Side-chain swaps in a nanobody against an Aspergillus cyanovirin-N domain

Target, a cyanovirin-N domain-containing protein from Aspergillus: MALHKTCEHLQIIRRIDTTDLVADARNSSGRRIPNKIRLDDHIGAKDGRLVWGGQNFTHSAGQVFLEQTEHGAIMCAEMNKDGGSANRQELNLSDKIVNFDGQLRVV

Starting binder, a nanobody (VHH): QVQLQESGGGLVQPGGSLRLSCAASGDVFSIFYMGWYRQSPGKQRELVATIDIDGDTDHVYSVKGRFTISRENAKNAWYLQMNSLKPEDTGVYYCHAITRRHPESWGQGTQVTVSS

Co-folded model of the target and the binder:
């Protein structure tokens, strides 16, 4: 099931060392199950770009926020590059995060 | 809405300890994250520690090993145990919650003063 179509209260939360995705994910019985994903376990920063399969992107990020669209939940981040210049990066979290019967998983 | 009330601030000598408490009321089941911020004079409010719904914690580097955030689910409360206090820890400490439906909720603040 698509992340952005089956979750309520979908938010990203900036902590000290990590950015987490939280939501209430719908299961097959129609119940809303609380979920959390540590995004820094799955997303990294390389040469000022957000990359799936990396780690610890939050240490390289300034402002981080979520844009919800009909095509996905887009994480937007100000990323440091080349000695501290910021640039905007976007990653569609719906591309890799899927709702399996009320449980969010990175695929 | 969630209402938050801090307690436990005060005046303490360097090297001393304080325990801050935050009690939550209202829509407490809507809370995703709990935390503590602090604001020193002339500075912006900064995040000190957070705890999530699974009990996982993090702490800003300057307080690691000295401060510990904890949660007591039965009382809808969270705490900041502050050991080995330094003058630079002086400031107003705010408890903080992130909820499902509304923007962040904040307490009123409690003063912590570390002075000889």
């Amino acid at each position: 099931m698509a992340l952005h179509k089956t979750c309520e209260h979908l938010q990203i939360i900036r902590r000290i060392d990590t950015t987490d995705l939280v939501a209430d994910a719908r299961n097959s019985s129609g119940r809303r199950i609380p979920n959390k994903i540590r995004l820094d376990d799955h997303i990294g920063a390389k040469d000022g770009r957000l990359v799936w399969g990396g780690q610890n992107f939050t240490h390289s990020a300034g402002q981080v926020f979520l844009e919800q669209t009909e095509h996905g939940a887009i994480m937007c981040a100000e990323m440091n590059k080349d000695g501290g210049s910021a640039n905007r990066q976007e990653l569609n979290l719906s591309d890799k995060i899927v709702n399996f019967d009320g449980q969010l998983r990175v695929v | 809405q969630v209402q938050l009330q801090e307690s436990g601030g005060g005046l303490v000598q360097p090297g001393g300890s304080l325990r801050l408490s935050c009690a939550a009321s209202g829509d407490v089941f809507s809370i995703f994250y709990m935390g503590w911020y602090r604001q020193s004079p002339g500075k912006q409010r900064e995040l000190v520690a957070t705890i999530d719904i699974d009990g996982d914690t993090d702490h800003v580097y300057s307080v690691k090993g000295r401060f510990t955030i904890s949660r007591e689910n039965a009382k809808n409360a969270w705490y900041l145990q502050m050991n080995s206090l330094k003058p630079e820890d002086t400031g107003v400490y705010y408890c903080h919650a992130i909820t499902r439906r509304h923007p962040e909720s904040w307490g009123q603040g409690t003063q912590v003063t570390v002075s000889s």

The site is a set of target strands and loops, with hydrophobic I13 and V22 among polar and charged neighbors. The binder's CDR1 sets F32 and Y33 against this patch. The aspartates of CDR2 face target R15 and K36, while CDR3 reaches H9, Q11 and D24. Residues are numbered sequentially along each chain, without an antibody numbering scheme.

All structures and binding outcomes here are predicted, and none is measured. Each design swaps binder residues in the template, the best sequence so far, which is initially the starting binder.

1. The D58R design is predicted to be a much weaker binder than the template. In CDR2, D58 forms a salt bridge with target R15 and a hydrogen bond to the backbone of I16. Arginine gives up both and, although it pairs with target D17, brings positive charge close to R15 and R38. Repulsion probably adds to the cost of the lost bonds.

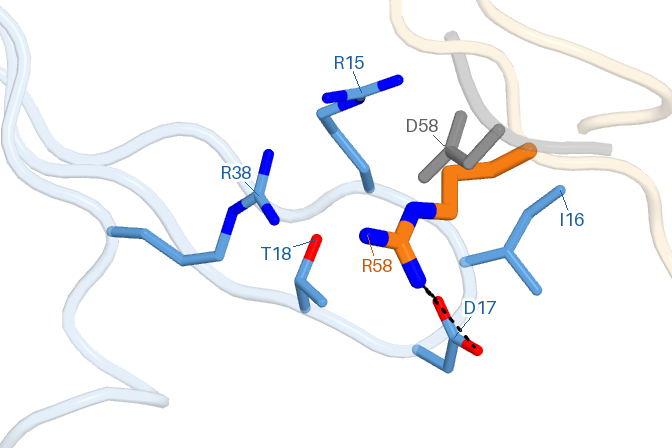
D58R near target R15, I16, D17 and R38, with the old side chain gray, the new one orange and target residues blue. Dashes in these pictures mark polar contacts in a single prediction; the text goes by what most predictions agree on, which may be fewer bonds.

2. If D58M is tested, it is expected to come out far behind the template. The model cannot place this design reliably, so its contacts are unknown. Methionine has neither the charge to pair with target R15 nor a good acceptor for the I16 backbone, suggesting that merely avoiding repulsion is not enough.

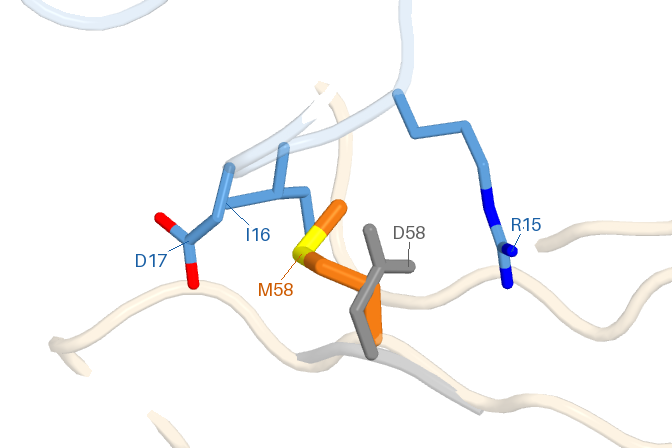
D58M overlaid on the template's pose, beside target R15, I16 and D17.

3. With D54S and R100S together, computed affinity declines sharply. Binder D54 in CDR2 loses its salt bridge to target K36, and R100 in CDR3 loses its bridge to D24, though S100 still rests against H9. Binder D58 also disengages from R15. The lost charge pairs are a plausible cause, but the two swaps cannot be judged separately.

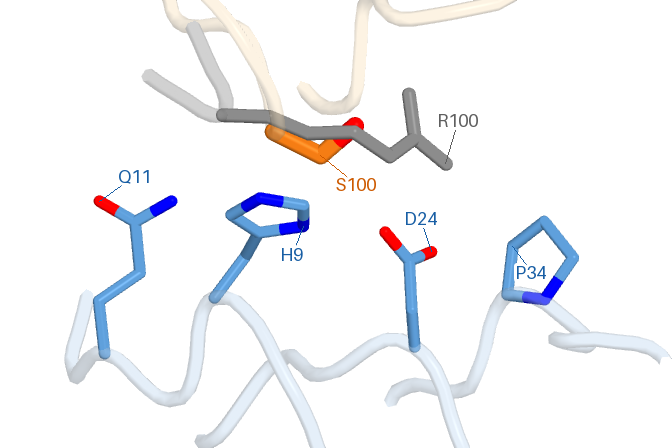
R100S with target H9, Q11, D24 and P34.

4. For binding to the target, T50L with D58I is predicted to be highly detrimental. In the template, both CDR2 residues make polar contacts with target R15, T50 through a hydrogen bond. The design yields no trustworthy complex. Hydrophobic side chains probably suit this arginine poorly, though either swap could be responsible.

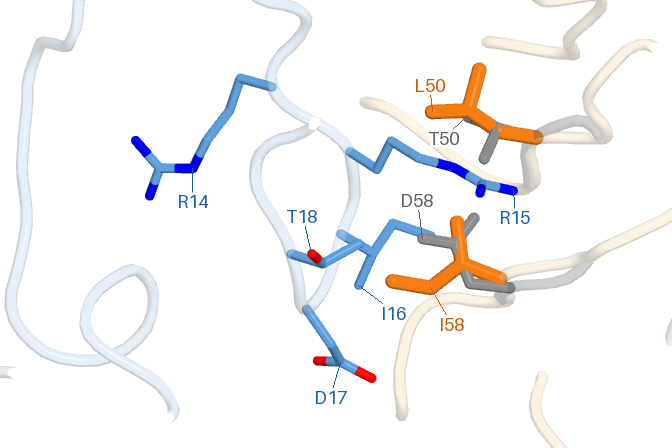
D58I and T50L overlaid on the template's pose, along target R14 to T18.

5. With D56W and R101V, predicted affinity stays put. In CDR2, W56 loses the aspartate's salt bridge to target R15 but keeps the backbone hydrogen bond, which needs no particular side chain. In CDR3, V101 lies against target H9, which R101 only grazes, while binder R100 loses that contact. The swaps may be individually harmless or may cancel. The template is retained.

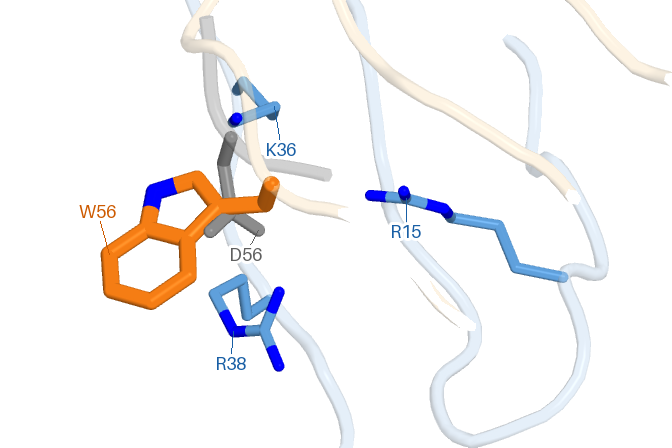
D56W with target R15, K36 and R38.

6. The H59G design is modelled as a weaker binder than the template. Histidine and glycine alike only brush target I16, so direct contact explains little. Glycine may loosen the end of CDR2, and farther away binder Y33 loses its contact with target V22.

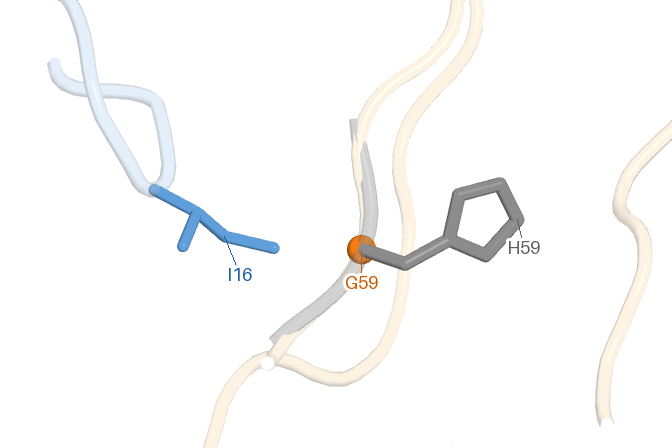
H59G beside target I16.

7. If Y33R is tested, it should fall far behind the template, according to the prediction. The CDR1 tyrosine lies against target I13, R15, D20 and V22 and hydrogen-bonds to D20. No dependable arrangement emerges with arginine. It could in principle pair with D20, but it removes the ring from a hydrophobic patch and adds positive charge near R15.

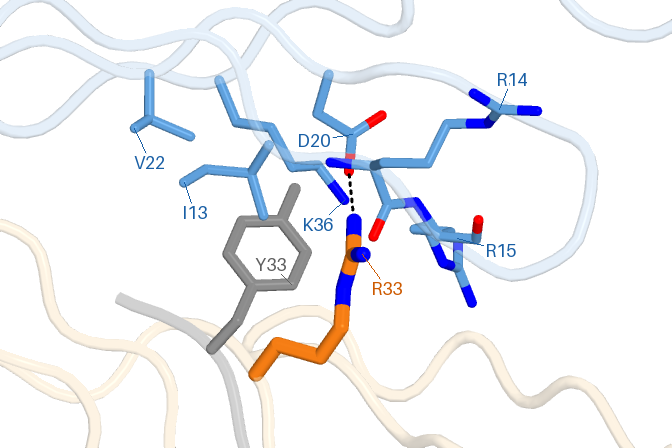
Y33R with target I13, R15, D20, V22 and K36.

8. In silico, R101E improves affinity over the template. Both side chains make only glancing contact with target H9, while binder F32 trades contact with Q11 for A23. These small changes do not explain the gain, although a more negative binder may suit a site rich in basic residues. This design becomes the template.

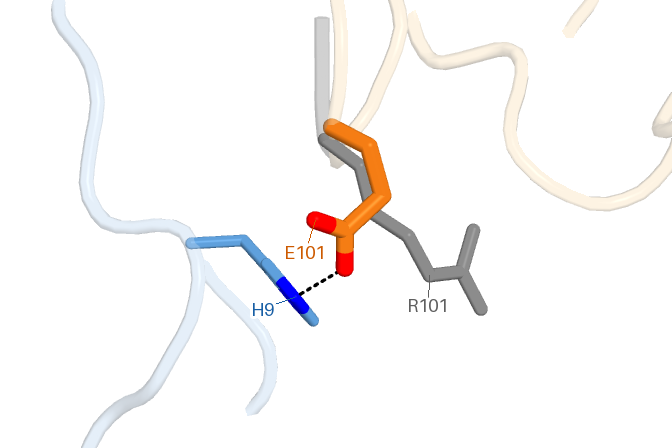
R101E beside target H9.

9. For predicted binding, D58E is neutral. Glutamate keeps the salt bridge to target R15 and the bond to the I16 backbone, and its extra length adds hydrogen bonds to T18 and the D17 backbone. It also approaches the negative side chain of D17, and binder D52 loses its packing against K36, which may offset the additions. The template keeps D58.

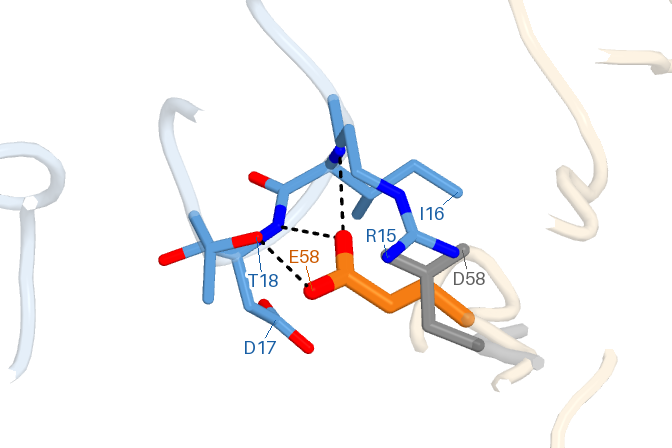
D58E with target R15, I16, D17 and T18.

10. With D58H, affinity is expected to drop steeply. The binding geometry is left unresolved. Histidine can form hydrogen bonds, but it is bulkier and mostly uncharged, so it is probably a poor substitute for a carboxylate between target R15 and the I16 backbone.

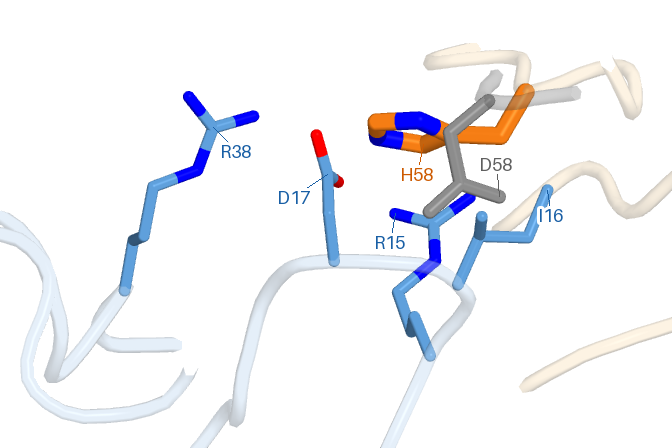
D58H with target R15, I16, D17 and R38.

11. The design combining D58L and R100S is predicted to bind much more weakly than the template. It has no reliable placement on the target. The swaps remove the charges that pair with target R15 and D24. The result fits the other uncharged replacements at 58, but does not isolate either swap.

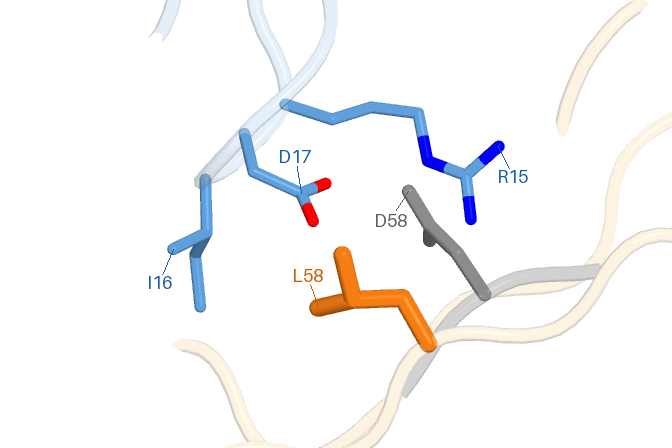
D58L with target R15, I16 and D17.

12. If D52K is tested, it is expected to trail the template by a wide margin. In CDR2, D52 forms salt bridges with both target R15 and K36, despite lying near the like charge of D20. The model finds no convincing fit for the lysine design, whose new positive charge would probably be repelled by both former partners.

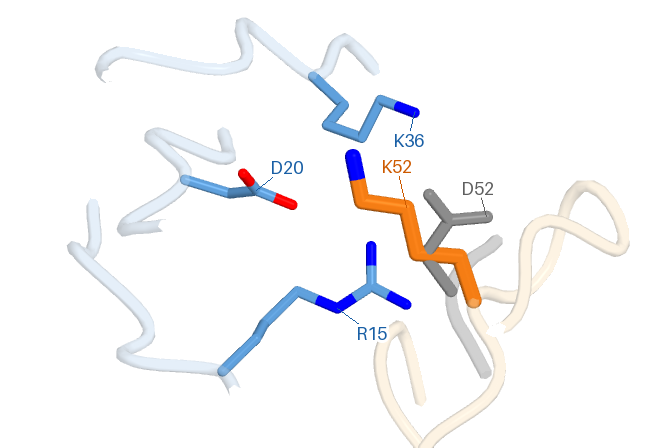
D52K overlaid on the template's pose, with target R15, D20 and K36.

13. With D54N and D58G, modelled affinity declines greatly. The position of the binder is again uncertain. Asparagine cannot reproduce the salt bridge to target K36, and glycine has no side chain to offer R15 or I16. Losing acids from this part of CDR2 appears costly, though each swap's share is unknown.

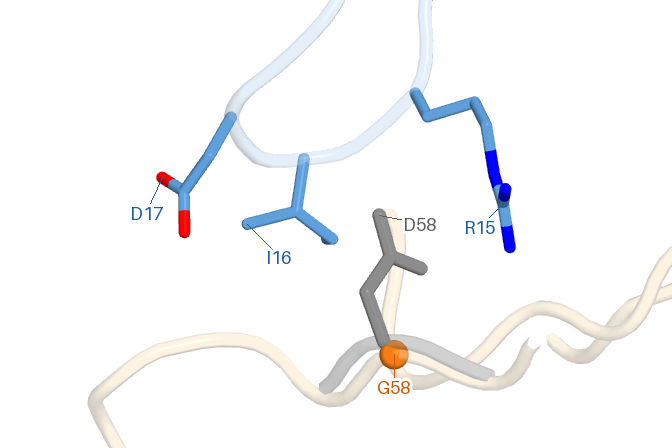
D58G overlaid on the template's pose, beside target R15, I16 and D17.

14. For binding to the target, D52N is computed to be strongly detrimental. Asparagine nearly matches aspartate in size and shape, yet no credible complex results. Together with D52K, this suggests that position 52 needs the negative charge itself to engage target R15 and K36.

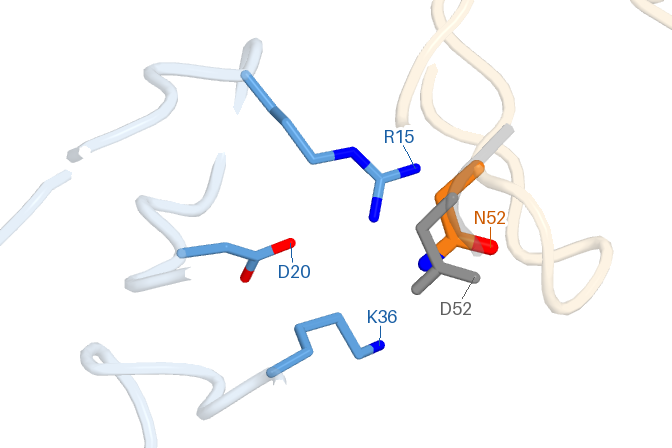
D52N with target R15, D20 and K36.

15. With I51G, predicted affinity decreases. This CDR2 position has little contact with target R15 before or after the swap. Its neighbor D52, however, loses its salt bridge to R15, and binder F32 leaves A23, although D56 gains a bridge to R38. Isoleucine probably helps hold the loop in shape.

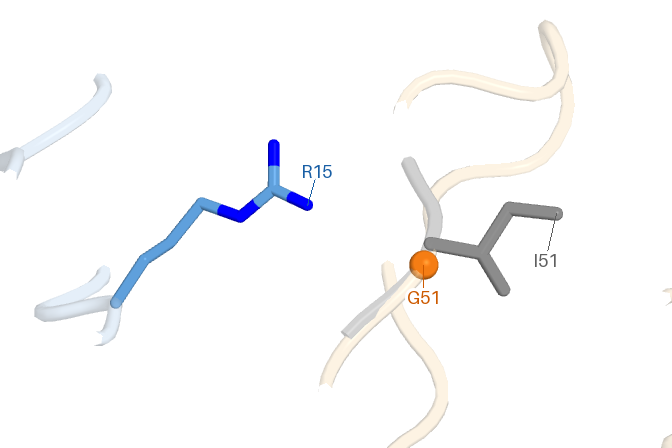
I51G beside target R15.

16. The design carrying F32W and H102R is predicted to be a stronger binder than the template. In CDR1, F32 touches target H9, V22 and A23. The larger tryptophan keeps these, extends to I13, D24 and P34, and hydrogen-bonds to Q11. In CDR3, H102 has no lasting target contact and R102 only skims Q11. The contacts point to tryptophan, but neither swap is tried alone. Although binder D58 loses its salt bridge to R15, this design becomes the template.

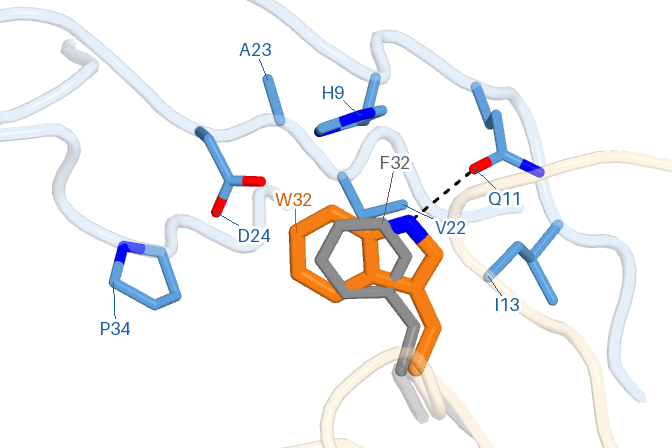
F32W with target H9, Q11, I13, V22, A23, D24 and P34.

17. If D58E is tested on this template, it is expected to come out ahead. Here D58 contacts only target I16. Glutamate restores the R15 salt bridge and adds hydrogen bonds to T18 and the D17 backbone, while binder D56 trades K36 for R15 and R38. The same swap is neutral in design 9, perhaps because aspartate there already reaches R15. This design becomes the template.

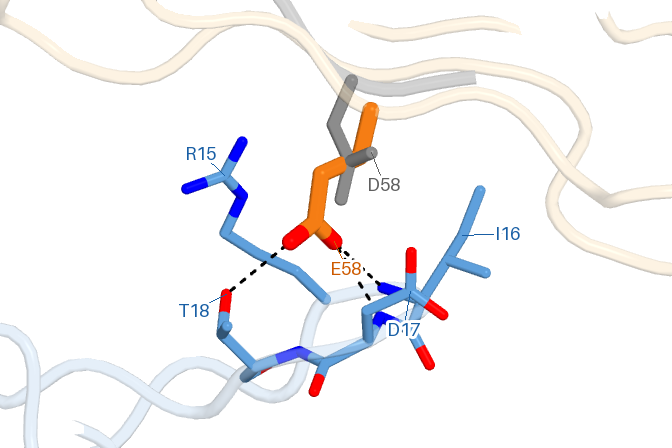
D58E with target R15, I16, D17 and T18.

18. In silico, I53T lowers affinity relative to the template. In CDR2, I53 rests against target K36, whereas the smaller, more polar threonine makes no sustained contact. The binder also loses the D52 bridge to R15 and the W32 bond to Q11. New hydrogen bonds from its T50 and R100 apparently do not compensate.

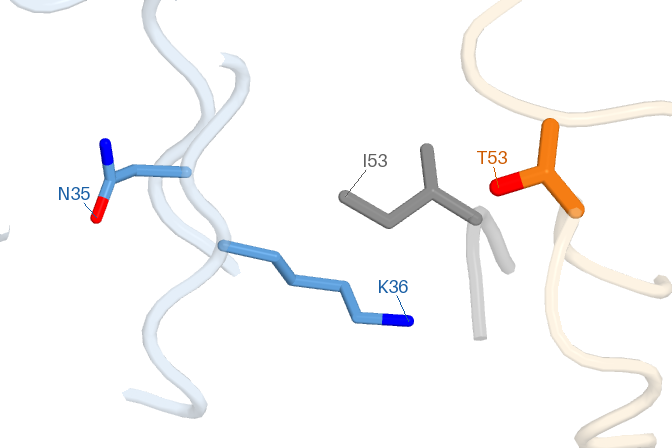
I53T with target N35 and K36.

19. For predicted binding, W32Y is severely detrimental. Tyrosine keeps contact with target I13 and V22 but loses A23, D24, P34 and the hydrogen bond to Q11. Binder I53 also leaves K36, and E101 loses a hydrogen bond to H9. A single ring seems unable to span the surface that tryptophan covers.

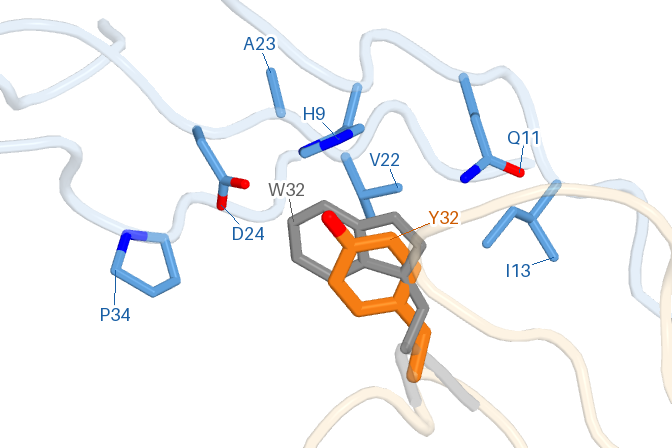
W32Y with target H9, Q11, I13, V22, A23, D24 and P34.

The best overall is design 17, which carries F32W, D58E, R101E and H102R. Its complex is modelled with confidence, and it is predicted to bind far better than the starting nanobody.

Final sequence: QVQLQESGGGLVQPGGSLRLSCAASGDVFSIWYMGWYRQSPGKQRELVATIDIDGDTEHVYSVKGRFTISRENAKNAWYLQMNSLKPEDTGVYYCHAITRERPESWGQGTQVTVSS

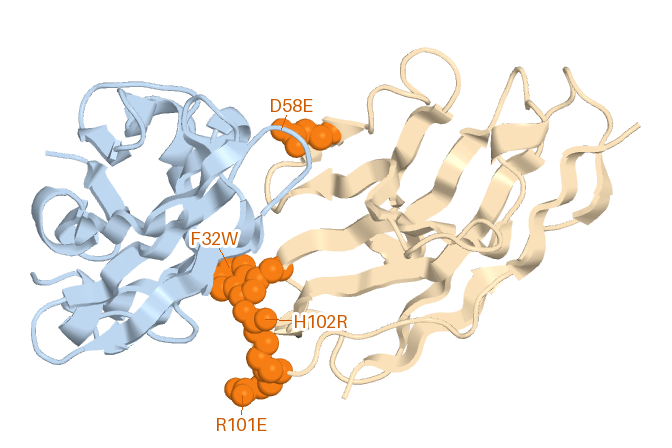
The final complex, with the target pale blue, the binder pale orange and the side chains that differ from the start as orange spheres.

The predictions favor a binder that presents aromatic rings to the target's I13 and V22 patch and acids to R15, K36 and R38. In CDR1, this means tryptophan at 32, reaching from Q11 to P34, and tyrosine at 33, bonded to D20. In CDR2, it means aspartate at 52 and an acid at 58, with glutamate preferred in the background containing W32 and R102. Isoleucine is favored at 53 against target K36, and I51 and H59 appear to support the loop. In CDR3, glutamate is preferred to arginine at 101. Binder D54 and R100 are reasonable to keep for their salt bridges, though neither is changed alone, while position 56 may be more tolerant. The predictions argue against neutral or positive side chains at 52 and 58, arginine at 33, tyrosine at 32, threonine at 53, and glycine at 51 or 59.